How does a binder grip a site where greasy side chains, charged groups and bare backbone lie side by side? Each needs a different partner: hydrocarbon to cover hydrocarbon, an opposite charge, or a well-aimed hydrogen bond. That is the problem posed by this Zf-HC2 domain-containing protein from Saccharopolyspora, and the binder here is a 121-residue nanobody. All the structures and binding effects below are computed predictions, not laboratory measurements.

The target sequence: MYPFHWVPANGRRHASLDKRPWGNAYPSGMVVNTLCSQEVVADATREAWLWTTCDDCNAEARRVAEAVQGAPRLSV

The starting nanobody: QVQLVESGGGLVQPGGSLRLSCAASGRTFGLFPMNWVRQPPGKGLEWVSGISQNGFTTTYADSVEGRFTIIRDNDKKMVYLQMTSLKTEDTAVYYCAKGFIWEGELYLVTEGQGTQVTVSS

This is the structural model for those sequences.
């Protein structure tokens, strides 16, 4: 389980650290901050999930996943 | 990808003030949480403060709340730590870090090289 979630928007699938309102999806129309430093409007249609993955989001998502798995962490 | 450079450290007397700066370069700064962490002499890293992607949410360790203020300027790709009422126990190397809080823990993605703050009479 990872702290980021995928969101289709603007012709690509992006990744975000934003909390999902009900824990399972970003609803269509929600403004979501992406790991590629964009504000995007979620498109929760089935067709949008067929879009390609945003390369920048994918690279940042890998770094987030690596941080969870191996990097030092601090209690807050 | 992103590089972080801290500055503004120095020697200051107890009760004094100091403002640390963190200059970020790269395309992911403006929409990622940022933090200050510090390493006191002979001790491990401890979290100091965090700020959300848009700057609206700030958090502080109990030991600094009320004395330190974290600020970000996404247009200039800067993060600041305004420190006041400094104490000798604030002596540490301070690092600006790209990182996120998840399930009560801070995960660090990127850190700068640090800037030394020494609070001494």
């Amino acid at each position: 389980m990872y702290p980021f979630h995928w969101v289709p928007a603007n012709g690509r699938r992006h990744a975000s650290l934003d909390k999902r309102p009900w824990g399972n999806a970003y609803p269509s129309g929600m403004v979501v901050n992406t790991l590629c430093s964009q504000e995007v409007v979620a498109d929760a249609t089935r067709e949008a999930w067929l879009w390609t993955t945003c390369d920048d989001c994918n690279a940042e998502a890998r770094r987030v996943a690596e941080a969870v798995q191996g990097a030092p962490r601090l209690s807050v | 990808q992103v590089q972080l450079v801290e500055s503004g450290g120095g020697l200051v007397q107890p009760g004094g003030s100091l403002r640390l700066s963190c200059a970020a370069s790269g395309r992911t700064f403006g929409l990622f949480p940022m933090n200050w962490v510090r390493q006191p002499p002979g001790k491990g890293l401890e979290w100091v403060s965090g700020i959300s992607q848009n700057g609206f949410t700030t958090t502080y360790a109990d030991s600094v709340e009320g004395r330190f203020t974290i600020i970000r300027d996404n247009d200039k790709k800067m993060v600041y730590l305004q420190m006041t009422s400094l104490k000798t126990e604030d002596t540490a190397v301070y690092y600006c870090a790209k990182g996120f809080i998840w399930e009560g823990e801070l995960y660090l993605v990127t850190e700068g090289q640090g800037t030394q703050v020494t609070v001494s009479s």

In the starting model, binder residues 27 to 33 lie against target L17, the stretch around S37, and the acidic D56 and E60. Binder residues 98 to 109 meet the target's N-terminus, the helix carrying V64 and V68, and the tail from L74 to V76. Each mutant is built on the best design so far, called the template, and compared with it.

Changing W to D at position 102 and G to H at position 104 is predicted to be very unfavorable for binding. In the template, W102 covers target M1, Y2, P3 and V68, while the backbone of G104 hydrogen-bonds to that of target V76. The mutant cannot be placed reliably on the target. A carboxylate would suit that largely nonpolar patch poorly, though the effects of the two mutations cannot be separated.

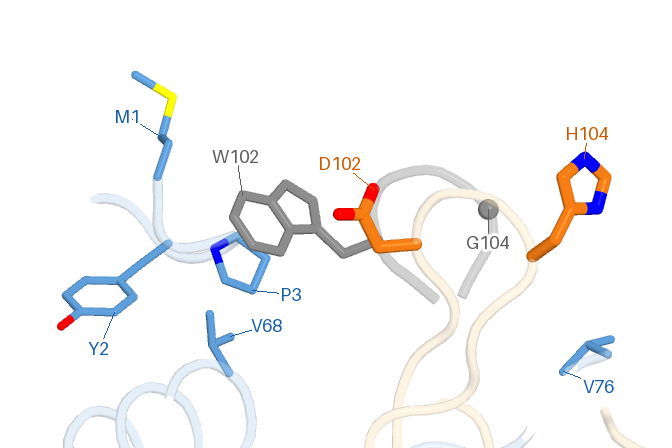
W to D at 102 and G to H at 104 beside target M1, Y2, P3, V68 and V76, with old side chains gray, new ones orange and target residues blue. The close-ups each come from a single predicted structure, whose polar contacts are dashed; the discussion ignores those that don't recur across predictions.

With R to Y at position 27 and P to A at position 33, the nanobody is expected to bind worse. R27 forms a salt bridge with target D56, and P33 rests on target L17. Tyrosine has no positive charge and alanine offers less surface than proline, so either could be costly, but the mutant's modelled position is too uncertain to tell.

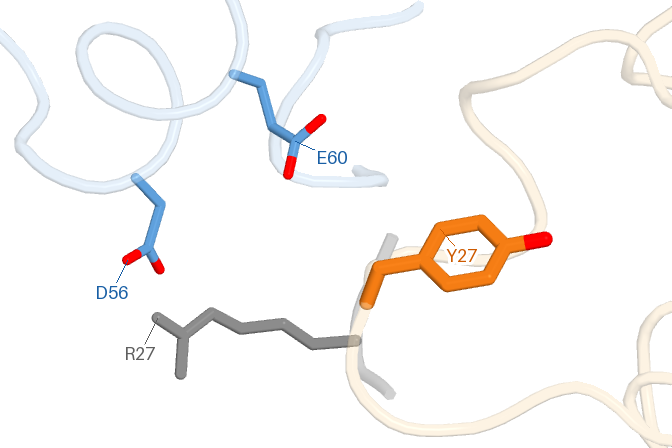
R to Y at 27, overlaid on the template's pose, with target D56 and E60.

Under W to L at position 102, predicted affinity hardly moves. Leucine keeps the contact with target V68 but gives up M1, Y2 and P3. Other contacts shuffle, with binder F100 trading target V68 for L17, for example. A smaller hydrophobic residue appears to be enough here, but it brings no advantage, and tryptophan stays.

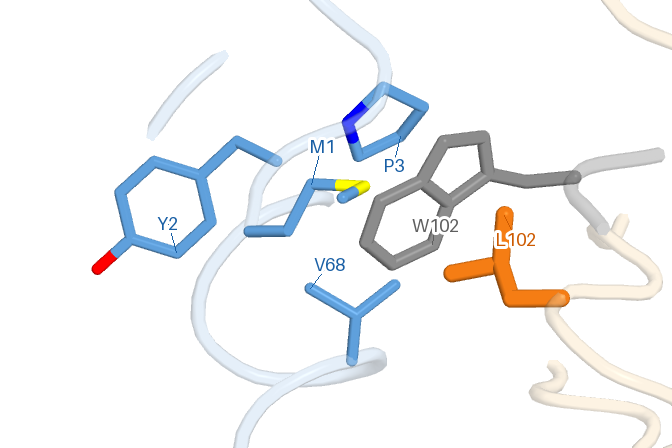
W to L at 102, with target M1, Y2, P3 and V68.

The thing to know about G to L at position 104 is that it leaves the modelled interaction about as strong as before. The hydrogen bond to target V76 runs from backbone to backbone, and leucine makes it just as glycine does, which may explain the tolerance. The template is unchanged.

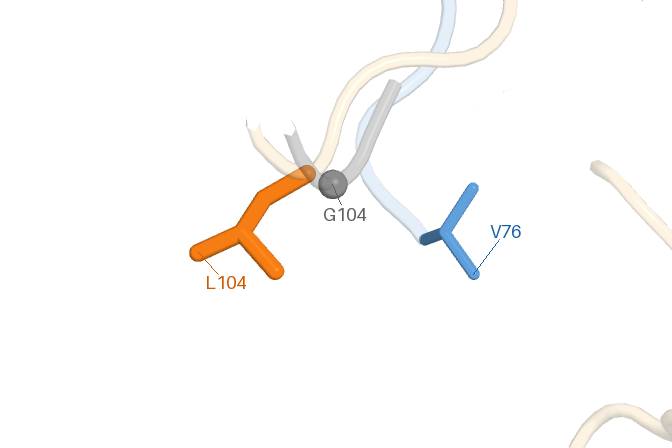
G to L at 104, next to target V76.

Pairing G to Q at position 104 with Y to I at position 107 is computed to be strongly unfavorable. The template's Y107 lies on target A67 and V68, and no dependable pose emerges for the mutant. Since position 104 accepts leucine, suspicion falls on the loss of the aromatic ring against the helix, although glutamine is not tested alone.

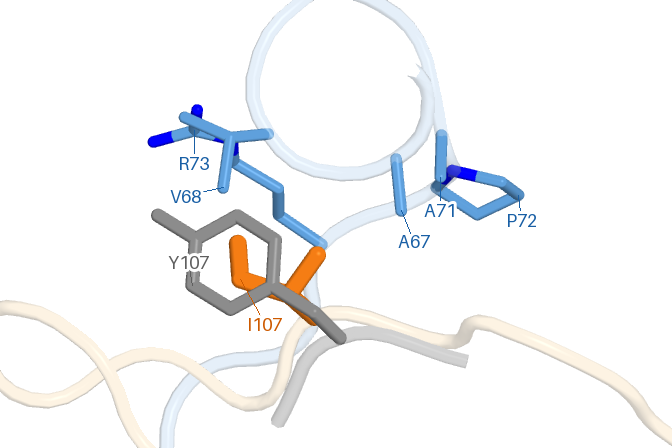
Y to I at 107, with target A67, V68, A71, P72 and R73.

With P to V at position 33 in place, the model suggests weaker binding. Proline touches target L17, whereas valine finds no lasting partner. Binder L31, F32 and L106 also lose their packing against target N33, L35 and L74, respectively. Proline restricts the backbone, so it may be holding its neighbors in position as well as making its own contact.

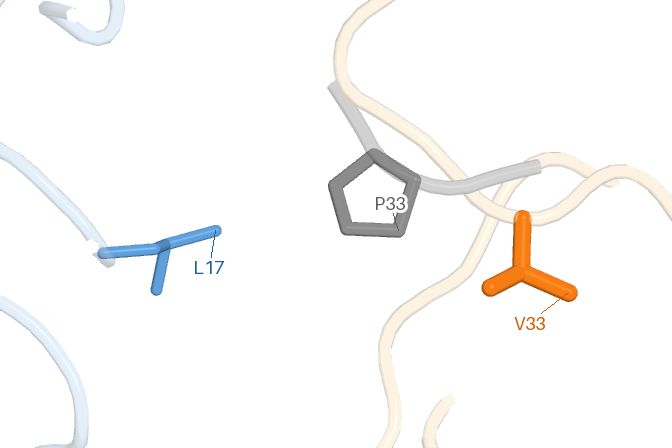
P to V at 33, beside target L17.

Under L to A at position 106 and L to S at position 108, computed affinity falls sharply. L106 both pairs its backbone with target L74 and packs against it, while L108 only grazes target A67. The mutant has no trustworthy placement. Stripping hydrocarbon from this stretch probably costs packing, but neither mutation can be singled out.

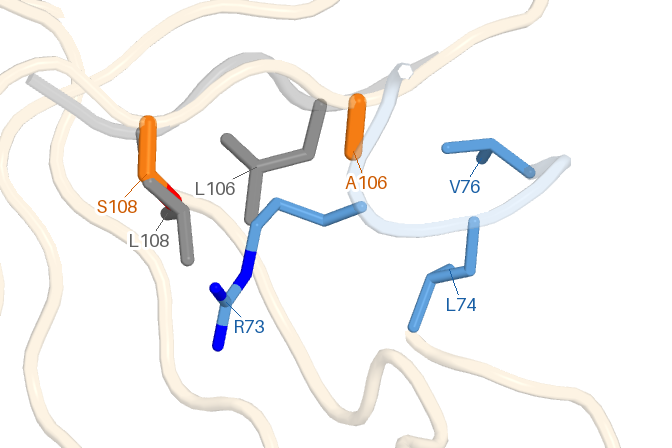
L to A at 106 and L to S at 108, with target R73, L74 and V76.

What matters about F to W at position 100 with E to M at position 103 is that the pair greatly weakens the predicted interaction. F100 sits among target P3, V64, A67 and V68, whereas E103 has no consistent contact. The larger indole may not fit where the phenyl ring does, but the model offers no firm pose to check this against.

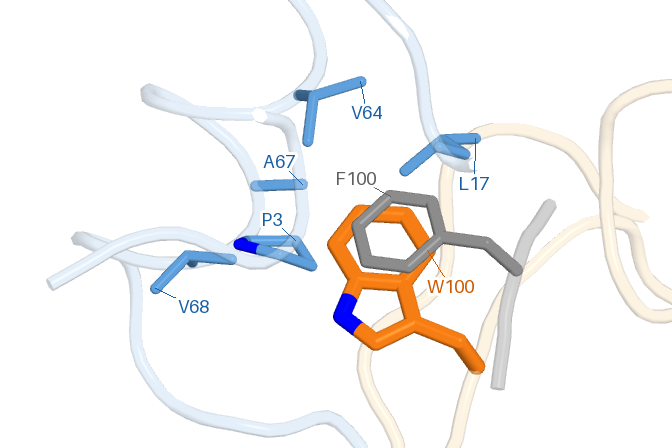
F to W at 100, with target P3, L17, V64, A67 and V68.

Combining L to N at position 31 with L to V at position 106 is roughly neutral for predicted binding. L31 lies against target N33, S37 and Q38. Asparagine still touches S37 and hydrogen-bonds to the target backbone at T34 and Q38, plausibly a fair exchange on this polar surface. V106 preserves both the backbone bond and the packing with target L74. Neither mutation is carried forward.

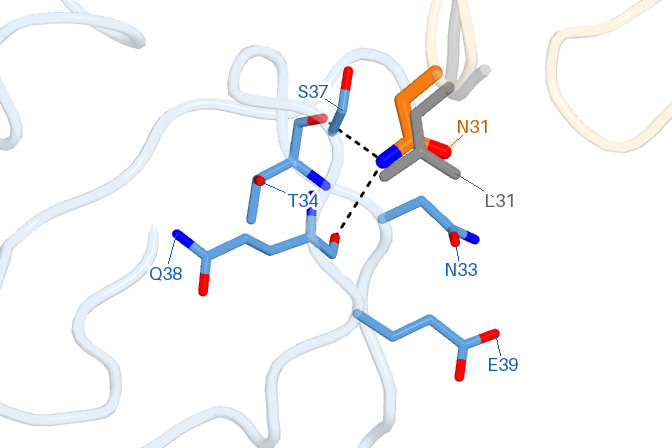
L to N at 31, with target N33, T34, S37, Q38 and E39.

With F to W at position 32 and F to Y at position 100, the nanobody is expected to bind far worse. F32 nestles against target L17, L35 and V64, and F100 shares that valine. Both replacements add bulk and a polar group in nonpolar surroundings. Crowding or an unpaired hydrogen-bond donor could be responsible, though the mutant's arrangement on the target is unresolved.

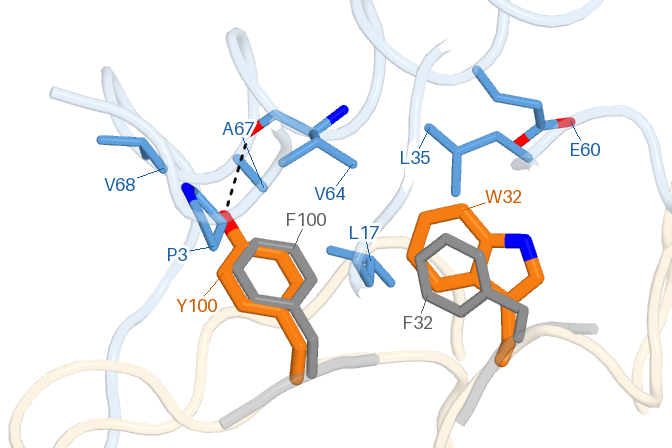
F to W at 32 and F to Y at 100, with target P3, L17, L35, E60, V64, A67 and V68.

Under G to Q at position 30, modelled affinity drops steeply. Glycine only brushes target S37, and the mutant yields no reliable complex, so contacts explain little. Glycine can adopt backbone angles and fit spaces that other residues cannot, and this loop may depend on that.

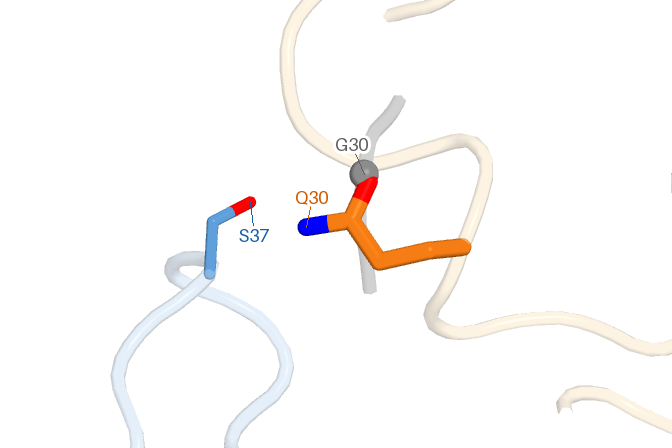
G to Q at 30, near target S37.

Taken together, L to N at position 31 and F to P at position 100 severely weaken the computed interaction. The binding geometry becomes uncertain too. Asparagine at 31 is tolerated in an earlier pairing, which points toward the proline: it removes the ring that covers target P3, V64, A67 and V68, and it constrains the backbone.

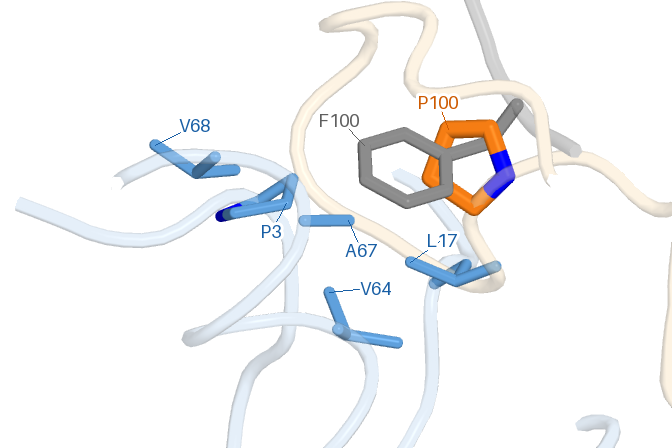
F to P at 100, overlaid on the template's pose, with target P3, L17, V64, A67 and V68.

Changing E to G at position 105 is predicted to be favorable for binding. Glutamate skims target L74 and V76, and glycine lightly touches these plus P72 and S75. Binder L45 picks up target R73, while binder V37 lets go of target L74. A more flexible loop may settle better along the target's tail. This mutant becomes the template.

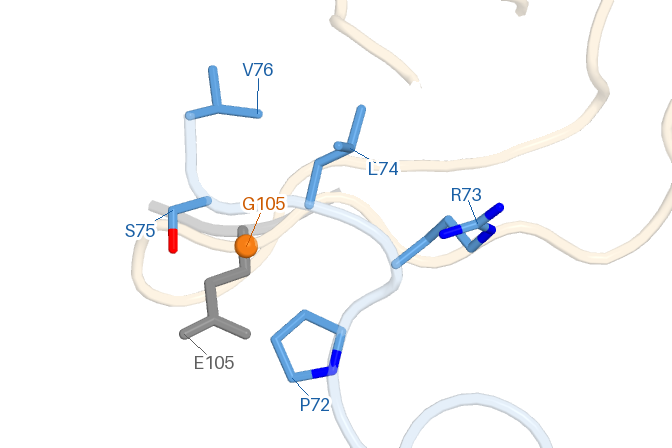
E to G at 105, alongside target P72 through V76.

With E to R at position 103 and V to I at position 109, the model suggests better binding. Arginine just reaches target M1, where glutamate has no stable partner. Isoleucine leans on target R63 as valine does, with an extra carbon to offer that side chain's nonpolar stem. Binder Q1 and L45 also gain contacts with target R63 and L74, respectively. The credit cannot be divided, and both mutations join the template.

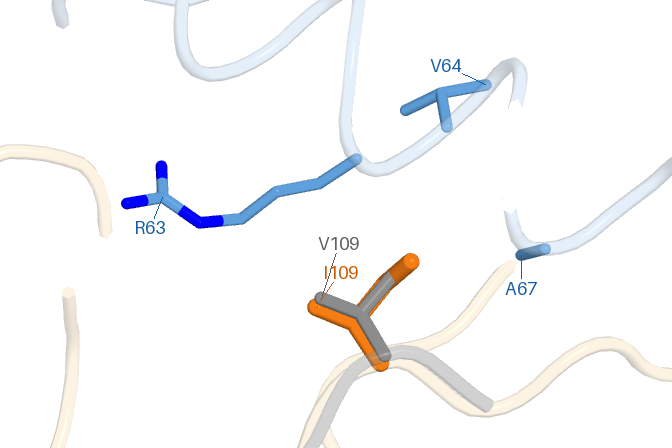
V to I at 109, with target R63, V64 and A67.

Under L to Q at position 31, predicted affinity moves downward. Glutamine lies against target T34, L35 and S37 and hydrogen-bonds to S37, as leucine's side chain cannot. However, binder P33 loses target L17, and binder I109 loses target R63. The new bond apparently does not repay the packing lost elsewhere, and leucine stays.

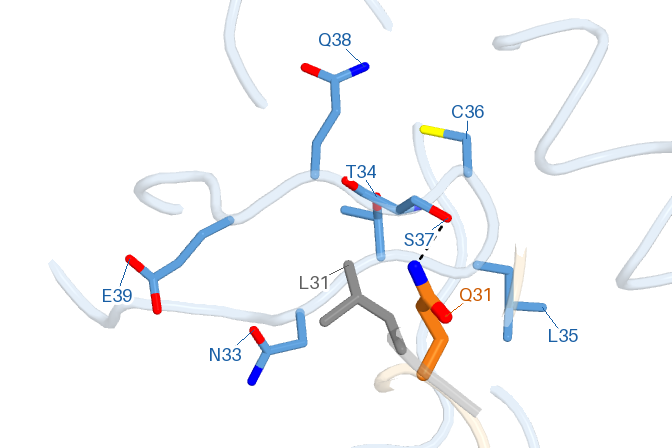
L to Q at 31, with target N33 through E39.

The thing to know about F to S at position 29 is that it strengthens the modelled interaction. Neither residue does more than graze target S37. The gains are next door, where binder R27 now packs against target D56, and binder T28 against target C36 and D56. Removing a bulky ring may let the loop sit closer. Serine is carried into the template.

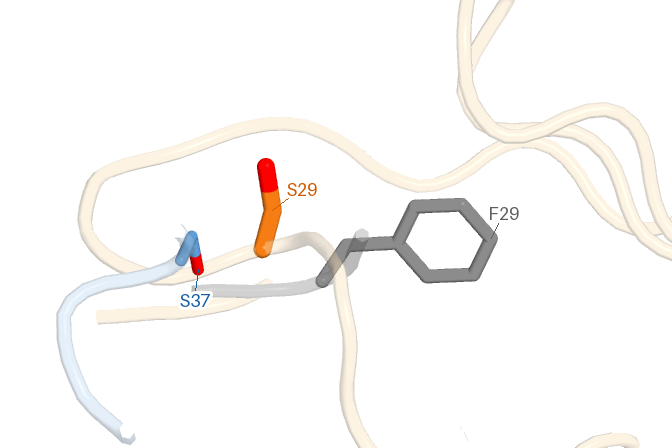
F to S at 29, near target S37.

Changing L to I at position 106 is computed to be highly unfavorable. Like the template's leucine, isoleucine bonds to the target backbone at R73 and L74 and packs against L74. It adds a contact with target V76, while binder I109 loses target V64. These small shifts do not explain so large a drop. Nor does branching near the backbone, since valine is tolerated in an earlier mutant.

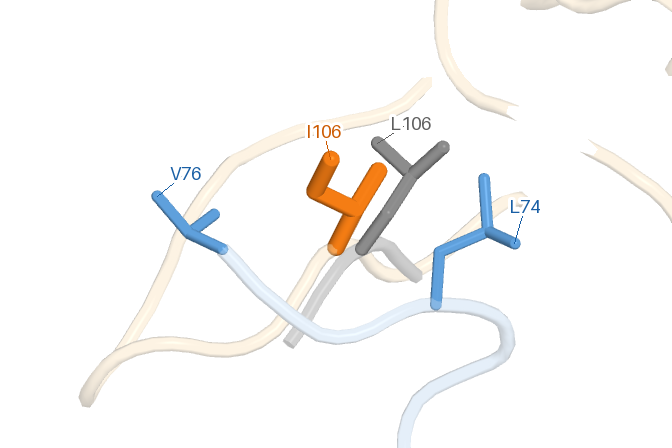
L to I at 106, with target L74 and V76.

With L to M at position 106, the nanobody is expected to bind worse. Methionine retains the backbone bonds to target R73 and L74 and the packing on L74, and it also reaches V76. The contacts give no clear reason for the decline, though ordering a more flexible side chain may carry a cost. The template keeps leucine.

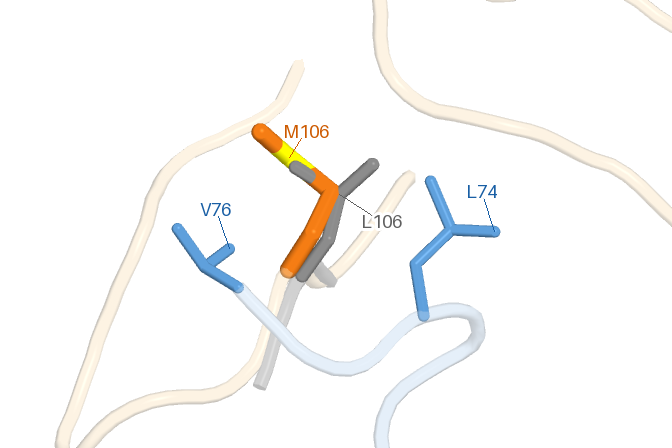
L to M at 106, with target L74 and V76.

Under G to L at position 30, computed affinity declines. In the current template, G30 makes a backbone hydrogen bond to target S37, whereas leucine holds no persistent contact. Binder F32 gains target E60, but the R27 and T28 packing that arrived with S29 disappears. As with glutamine here, a side chain seems to disturb the loop's fit.

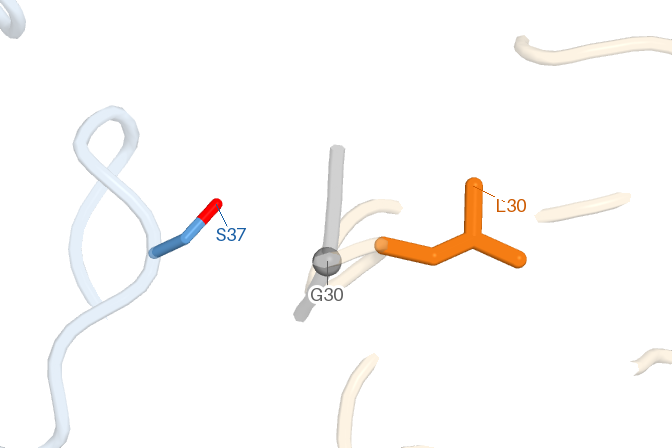
G to L at 30, near target S37.

The best design overall carries F to S at position 29, E to R at position 103, E to G at position 105 and V to I at position 109. It is predicted to bind far better than the starting nanobody, and its interface is modelled with confidence.

Its sequence: QVQLVESGGGLVQPGGSLRLSCAASGRTSGLFPMNWVRQPPGKGLEWVSGISQNGFTTTYADSVEGRFTIIRDNDKKMVYLQMTSLKTEDTAVYYCAKGFIWRGGLYLITEGQGTQVTVSS

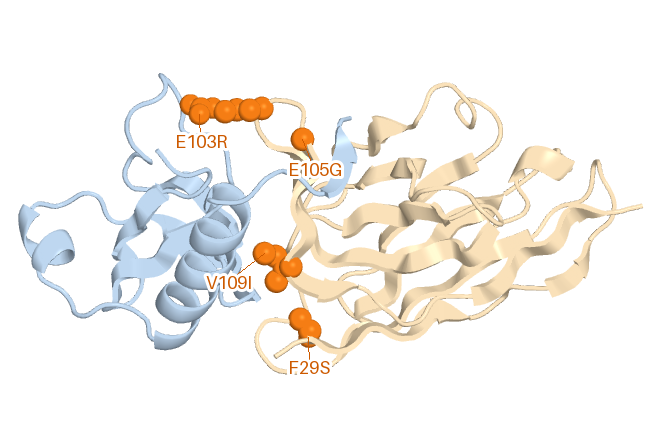
The whole final complex, with the target pale blue, the binder pale orange and side chains that differ from the start as orange spheres.

What does this target want from a binder? The predictions favor a hydrophobic center of the right size, with binder F32 and F100 meeting at target V64 and binder Y107 covering target A67, V68 and P72. Every mutant that alters these rings fares far worse, though always with two mutations at once. Binder position 102 accepts tryptophan or leucine, and an aliphatic residue at 109 lies on target R63 and V64. Positive charges at binder R27 and K98 answer target D56 and E60.

Along the target's tail, the models favor backbone pairing through binder positions 104 and 106, with glycine between them and leucine at 106. Near target S37 and L17, they favor a binder loop with serine at 29, glycine at 30, leucine or perhaps asparagine at 31, and proline at 33.

The predictions argue against a side chain at binder position 30, glutamine at 31, valine at 33, and isoleucine or methionine at 106. More tentatively, they discourage a negative charge at 102 and larger, more polar rings at 32 and 100. They also suggest judging each mutation by what happens to the rest of the interface, since an added contact can come with weaker modelled binding.